# Mutating a minibinder against a DUF1499 domain-containing protein

The target is a DUF1499 domain-containing protein from Actinomycetes.

Target sequence: MGSSATTTIDLAVTPDRAVAAVQRVVADNRFTPGEPSPDGHVVAFRTRKTMLSWELDAVATVTEAGAGSRVELTVDTAPGRPKALLDGKKNRKSVEKLAAQVEAAATA

Starting binder sequence: GYYMSDREIYRLQDDFRRAEGSDFGSRRELRRAFDRWAARNREWRSRQRERLREDPDAHVDDDVDYFLDLFADYLAQ

The predicted pose of the binder on its target:
Amino acid sequence: MGSSATTTIDLAVTPDRAVAAVQRVVADNRFTPGEPSPDGHVVAFRTRKTMLSWELDAVATVTEAGAGSRVELTVDTAPGRPKALLDGKKNRKSVEKLAAQVEAAATA
Amino acid sequence: GYYMSDREIYRLQDDFRRAEGSDFGSRRELRRAFDRWAARNREWRSRQRERLREDPDAHVDDDVDYFLDLFADYLAQ
């Protein structure tokens, strides 16, 4: 709890296409979508438990950046899960992997 | 279940290091060593089977990559 990790990526696609890329990553990984945001540019979801990771609460915030878009990704361990010594390192690696997946989805 | 606590991860990383060493020239060499070790490690195999039983669509290579990424960080300390 307090081990949230955040990363930001800039994409050469419109904000709407960046949102679609995030949604594609959520669908491909079978993550659980959260409540839709009113404007559609904040995408919340929960990741799946793995051998090394509990579920994470994730939020992607998409904004316009020049002719493209910026995606801020934040993850944190889901409430009520056991606290772990490696949570900070794990959550950092997880958010970086999500960012790479979003970037790949946006450029595909 | 199949989830590994941090203590279990450290123990398996130490076991892997003892069995296969810590000096790898490439990620491919590291992955090959891991595959050899995992084939012989009953605990790793058991947890992977359990995860696939509970989630047949699991991306189990992601578990391997995550374990090896943490191992590389451990060695770099």
């Amino acid at each position: 709890m307090g081990s949230s990790a955040t990363t930001t990526i800039d994409l050469a696609v419109t904000p709407d296409r960046a949102v679609a890329a995030v949604q594609r990553v959520v669908a491909d990984n079978r993550f659980t979508p959260g409540e839709p945001s009113p404007d559609g540019h904040v995408v919340a979801f929960r990741t799946r438990k793995t051998m090394l990771s509990w579920e994470l609460d994730a939020v992607a915030t998409v904004t316009e950046a020049g002719a493209g878009s910026r995606v801020e990704l934040t993850v944190d361990t889901a409430p009520g899960r056991p606290k772990a010594l490696l949570d900070g390192k794990k959550n950092r690696k997880s958010v970086e992997k999500l960012a790479a997946q979003v970037e790949a989805a946006a450029t595909a | 279940g199949y989830y590994m606590s941090d203590r279990e991860i450290y123990r398996l990383q130490d076991d892997f290091r003892r069995a296969e060493g810590s000096d790898f020239g490439s990620r491919r060499e590291l992955r090959r060593a891991f595959d050899r070790w995992a084939a012989r490690n009953r605990e790793w195999r058991s947890r992977q089977r359990e995860r696939l039983r509970e989630d047949p669509d699991a991306h189990v290579d992601d578990d391997v990559d995550y374990f090896l990424d943490l191992f590389a960080d451990y060695l770099a300390q």

Nothing here is measured in a lab: all structures and outcomes are computed predictions.

## Asp63Trp

In the starting design, our first baseline, Asp63 of binder helix 4 touches target Met51 and Leu52 and hydrogen-bonds to the Met51 backbone. Does Asp63Trp weaken or strengthen the binder's grip?

It greatly weakens the predicted grip. The variant cannot be placed reliably on the target, perhaps because tryptophan is too bulky to sit against this loop.

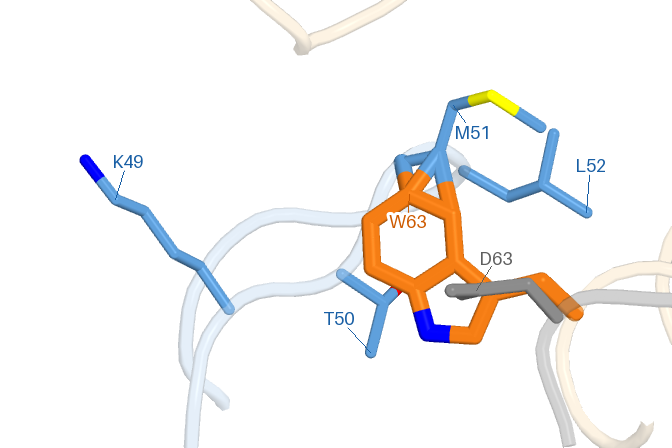
Asp63Trp near target Lys49, Thr50, Met51 and Leu52, with the old side chain gray, the new one orange and target residues blue. Only one of the repeated predictions is pictured each time, with dashes for its possible hydrogen bonds; the discussion ignores those that don't recur across predictions.

## Asp69Pro

Binder Asp69, in helix 4, rests against target Lys93. Is Asp69Pro worse at binding than the baseline?

Yes, it is predicted to be far worse, with no dependable binding position. Proline lacks the backbone NH that a helix uses for hydrogen bonding, so it probably distorts helix 4.

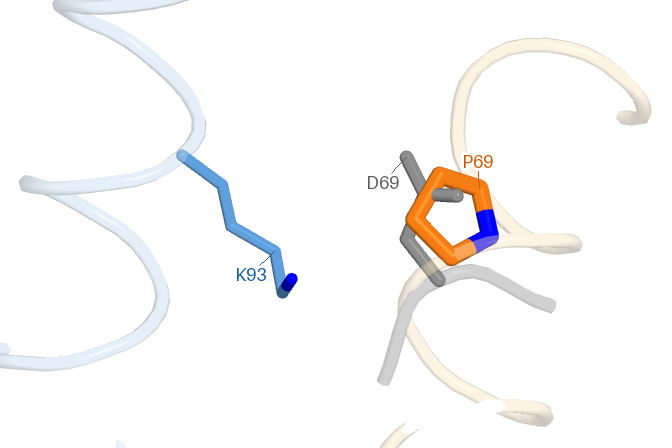
Asp69Pro, laid onto the earlier design's pose, beside target Lys93.

## Tyr66Leu

Binder Tyr66, also in helix 4, contacts target Leu52, Lys90 and Lys93, and hydrogen-bonds to Ser94 and the Lys90 backbone. What's the verdict on Tyr66Leu?

Favourable: predicted binding improves, and this variant becomes the baseline. Leucine gives up the hydrogen bonds but still meets Leu52, Lys90 and Lys93. A compact nonpolar group may fit better between the target's leucine and the hydrocarbon stems of its lysines.

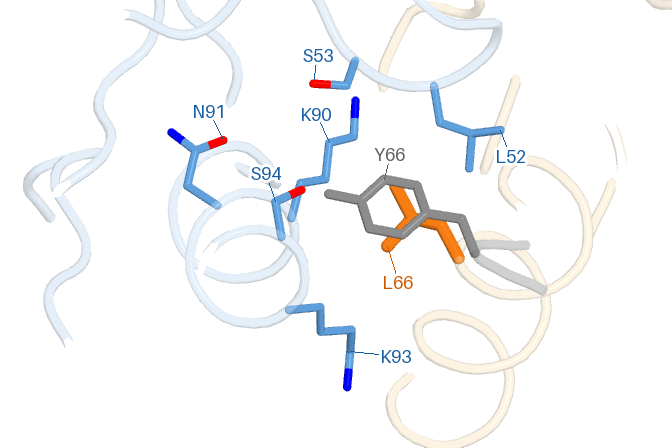
Tyr66Leu among target Leu52, Ser53, Lys90, Asn91, Lys93 and Ser94.

## Asp63Pro

Binder Asp63 still touches target Met51 and Leu52 and bonds to the Met51 backbone. If Asp63Pro were the only difference from the baseline, would binding remain the same?

Yes, predicted binding is about the same, and the baseline stays. Proline keeps only the Met51 contact, so the hydrogen bond seems dispensable. Binder Gln48 now reaches Met51, which may compensate, and the salt bridge to target Lys97 passes from binder Asp62 to Asp65.

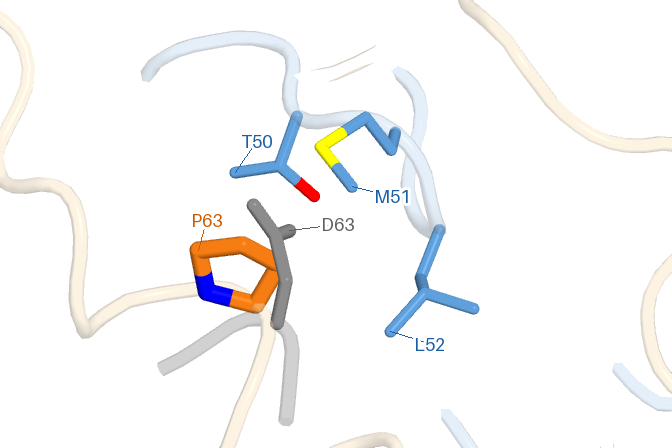
Asp63Pro beside target Thr50, Met51 and Leu52.

## Asp6Trp + Phe67Glu

Asp6, in binder helix 1, touches target Ala84, Leu85 and Leu86, hydrogen-bonds to both leucines' backbones and forms a salt bridge with Lys90. Binder Phe67, in helix 4, lies against target Leu52. Is complex formation favoured or disfavoured by Asp6Trp + Phe67Glu?

Strongly disfavoured in the prediction, which finds no convincing arrangement. Tryptophan may crowd the target loop, while glutamate puts a charge beside nonpolar Leu52. Either or both could be responsible.

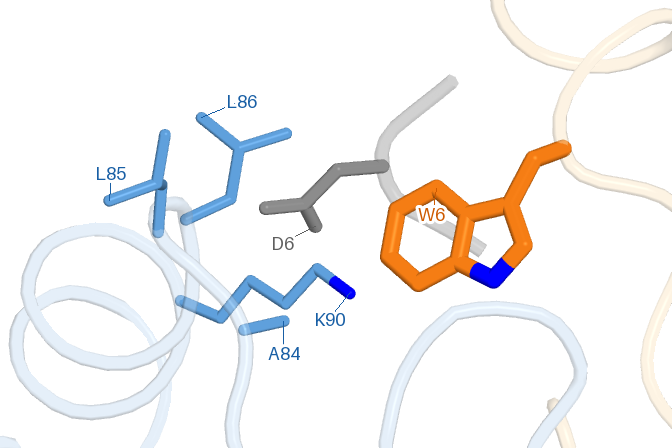
Asp6Trp, laid onto the earlier design's pose, near target Ala84, Leu85, Leu86 and Lys90.

## Asp73Ser

In the baseline, Asp73 of binder helix 4 only grazes target Lys89 and Lys93. Does Asp73Ser loosen or tighten the grip?

Neither: the predicted grip is essentially unchanged, so the baseline stands. Serine just brushes Lys89, and such a marginal position probably has little to lose.

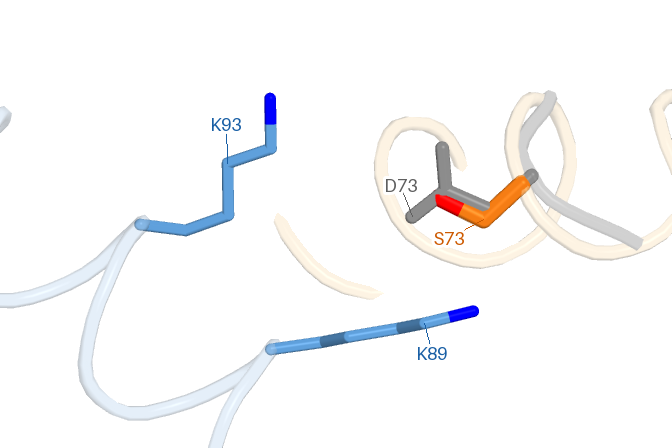
Asp73Ser near target Lys89 and Lys93.

## Arg51Tyr

Binder Arg51, in helix 3, lies along target Thr50 and Met51. Does Arg51Tyr bind less well than the baseline?

No, they are predicted to be comparable, and arginine stays. Tyrosine covers the same residues, suggesting that reach matters more than charge here. Nearby, binder Asp55 replaces Asp57 as the partner of target Arg30.

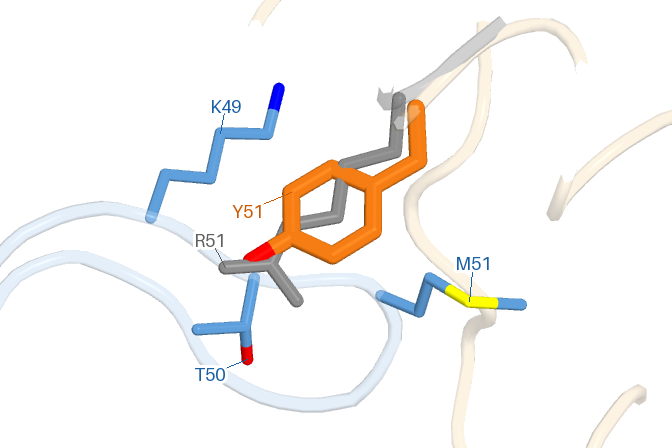
Arg51Tyr beside target Lys49, Thr50 and Met51.

## Asp6Thr

Binder Asp6 holds the target loop from Ala84 to Leu86 through contacts and hydrogen bonds, and pairs with Lys90. What's the verdict on Asp6Thr?

Neutral: predicted binding hardly changes, and the mutation is not kept. Threonine touches only Leu86, so the aspartate's polar network appears replaceable. A new salt bridge between binder Asp65 and target Lys97 may offset the loss.

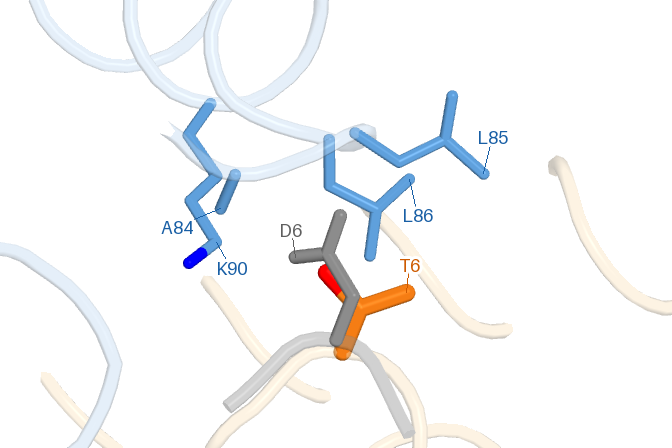
Asp6Thr near target Ala84, Leu85, Leu86 and Lys90.

## Tyr2Glu + Asp55Glu

Tyr2, in the binder's opening loop, spans target Lys49, Thr50 and Met51. Asp55, in a later binder loop, forms a salt bridge with target Arg48. Would binding remain the same with Tyr2Glu + Asp55Glu?

No, it is predicted to fall sharply. Glu55 keeps the salt bridge, whereas Glu2 only skims Lys49 and Met51. Losing the aromatic ring is a plausible cause, though this variant cannot separate the mutations.

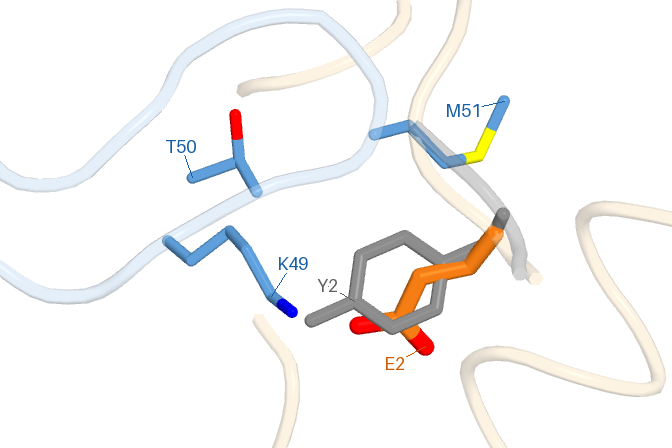
Tyr2Glu beside target Lys49, Thr50 and Met51.

## Tyr2Val

Binder Tyr2 covers target Lys49, Thr50 and Met51. Is complex formation favoured or disfavoured by Tyr2Val?

Disfavoured, according to the prediction. Valine reaches only Met51. Being nonpolar is apparently not enough: like glutamate, it lacks the broad face that tyrosine lays across this loop.

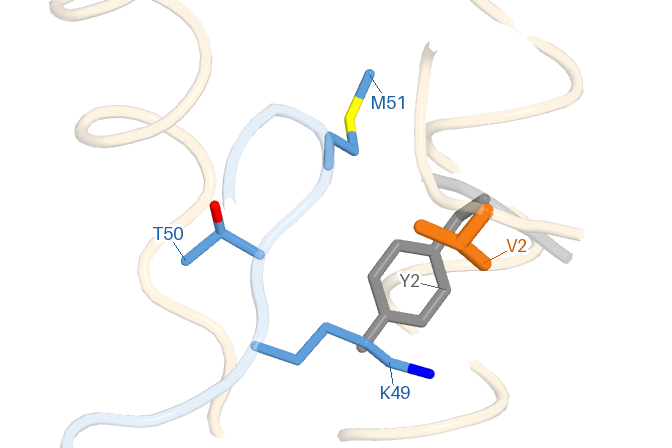
Tyr2Val beside target Lys49, Thr50 and Met51.

## Tyr10His

Binder Tyr10, in helix 1, leans on target Leu86. Does Tyr10His weaken or strengthen the hold on the target?

Neither: the modelled hold is much the same, and tyrosine stays. Histidine makes only faint contact with Leu86, suggesting that this position contributes little.

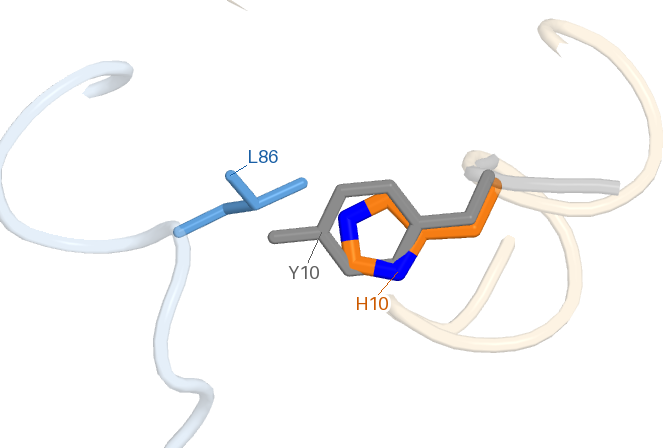
Tyr10His beside target Leu86.

## Leu70Trp

Binder Leu70, in helix 4, meets target Lys89 and Lys90. Is Leu70Trp a poorer binder than the baseline?

Yes, it is predicted to be much poorer. Tryptophan contacts Leu52, Lys90 and Lys93, but binder Asp6, Ile9 and Leu66 lose touch with target Leu85, Leu86 and Lys93, respectively. The large ring probably makes room at its neighbours' expense.

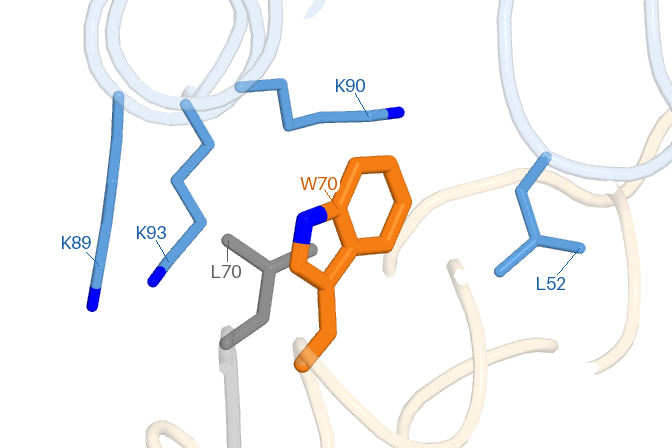
Leu70Trp among target Leu52, Lys89, Lys90 and Lys93.

## Asp63Phe

Binder Asp63 sits against target Met51 and Leu52, hydrogen-bonded to the Met51 backbone. What's the verdict on Asp63Phe?

Unfavourable, with far weaker predicted binding, even though phenylalanine touches Thr50, Met51 and Leu52. Proline also loses the hydrogen bond and is tolerated, so bulk is the likelier problem, as with tryptophan.

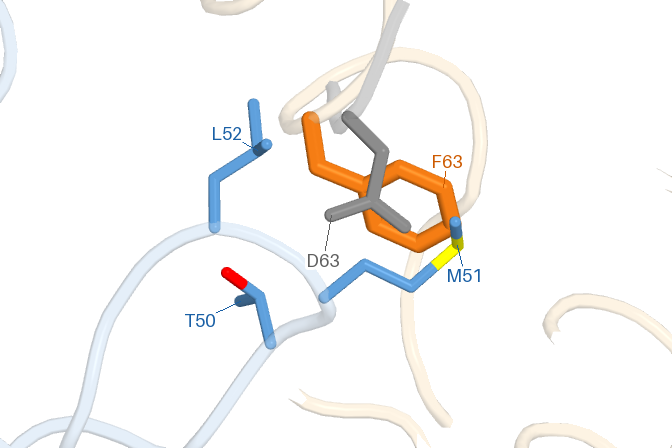
Asp63Phe beside target Thr50, Met51 and Leu52.

## His59Asn + Asp63Ser

His59, in a binder loop, has no lasting target contact, while binder Asp63 touches target Leu52 and bonds to Met51. Would His59Asn + Asp63Ser leave binding as it is?

No, predicted binding increases, and this variant becomes the baseline. Asn59 has no lasting contact either. Ser63 lets go of Leu52 but keeps the Met51 contact and hydrogen bond. Binder Gln48 now reaches target Met51, binder Arg51 bonds to the Lys49 backbone, and binder Asp62 trades Lys97 for Thr50. A small, neutral serine may let the target loop settle closer, but neither mutation is tested alone.

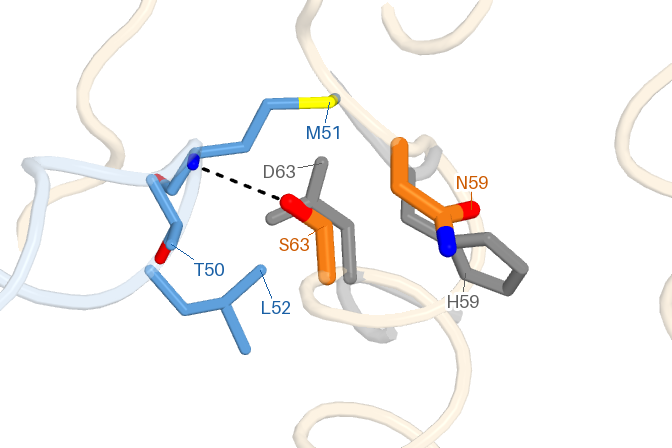
Asp63Ser, from the His59Asn + Asp63Ser variant, with target Thr50, Met51 and Leu52.

## Phe16Leu

Binder Phe16, in helix 1, makes no persistent contact with the target. Is complex formation helped or hindered by Phe16Leu?

Neither: predicted formation is essentially unaffected, and the baseline stays. Leucine is likewise away from the interface, and the binder seems to tolerate this exchange of nonpolar side chains.

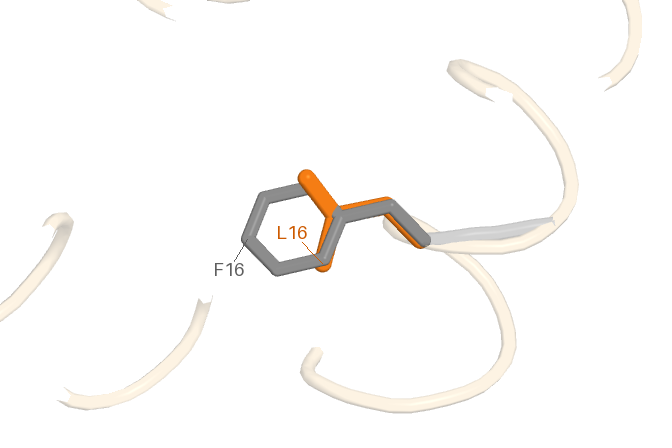
Phe16Leu, with no target residue close enough to be drawn.

## Phe16Leu + Arg42Pro

Neither Phe16 in binder helix 1 nor Arg42 in helix 3 regularly touches the target. Does Phe16Leu + Arg42Pro weaken or strengthen the grip?

It weakens the predicted grip severely. Both new residues stay off the interface, yet binder Met4 and Trp44 lose target Met51, and binder Tyr3 loses its hydrogen bond to Trp54. Since Phe16Leu alone is neutral, proline is the likely cause, presumably by disturbing the helix that carries Trp44.

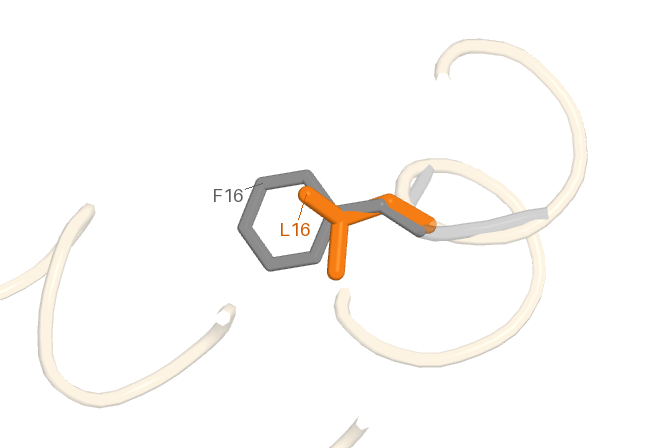
Phe16Leu, with no target residue near enough to show.

## Trp44Phe + Arg51Val

Binder Trp44 and Arg51, both in helix 3, contact target Met51. The arginine also touches Thr50 and hydrogen-bonds to the Lys49 backbone. Is Trp44Phe + Arg51Val worse at binding than the baseline?

Yes, far worse in the prediction. Both smaller residues still touch Met51, but valine misses Thr50 and Lys49. Binder Gln48 also loses Met51, Met4 loses Leu52, and Tyr3 loses its bond to Trp54. The enclosure around the target loop probably loosens, though neither mutation can be singled out.

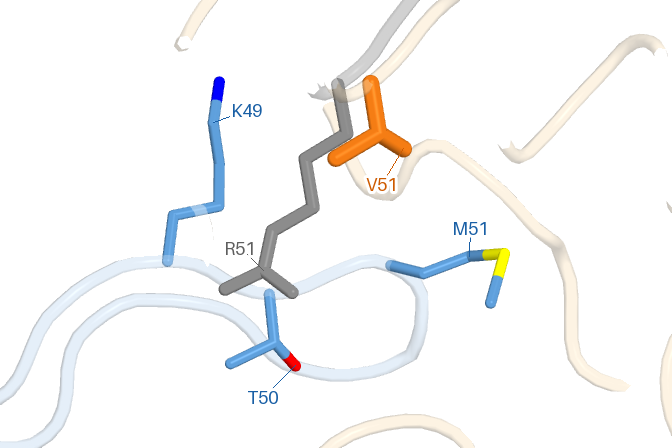
Arg51Val beside target Lys49, Thr50 and Met51.

## The resulting design

The best design overall carries His59Asn + Asp63Ser + Tyr66Leu. It has a confidently modelled interface and is predicted to bind far better than the start.

Final binder sequence: GYYMSDREIYRLQDDFRRAEGSDFGSRRELRRAFDRWAARNREWRSRQRERLREDPDANVDDSVDLFLDLFADYLAQ

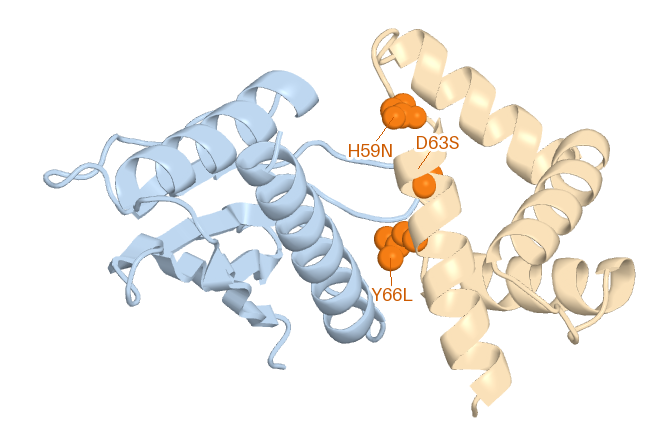
The final complex, with the target pale blue, the binder pale orange and side chains that differ from the start as orange spheres.

## What does this target want from a binder?

The predictions favour enclosing the target loop from Lys49 to Trp54, especially Met51 and Leu52. Binder Tyr2, Tyr3, Met4, Trp44, Gln48 and Arg51 line this loop, with Ile9 and Phe67 against Leu52. A broad aromatic side chain suits binder position 2, and one with long reach, arginine or tyrosine, suits position 51. Position 63 needs something small, and the best design has a serine there that bonds to the Met51 backbone.

Against the target helix bearing Lys89, Lys90 and Lys93, the predictions favour moderate nonpolar side chains: leucine outperforms tyrosine at binder position 66 and tryptophan at 70. Binder positions 6, 10 and 73 are more forgiving, accepting threonine, histidine and serine, respectively, and individual salt bridges seem replaceable.

The changes to avoid, by these predictions, are bulky rings at binder positions 63 and 70, loss of the ring at 2, shrinking 44 and 51 together, and pairing tryptophan at 6 with glutamate at 67. Proline is tolerated at 63 but appears costly within the helices at 69 and 42, even though position 42 has no steady contact with the target.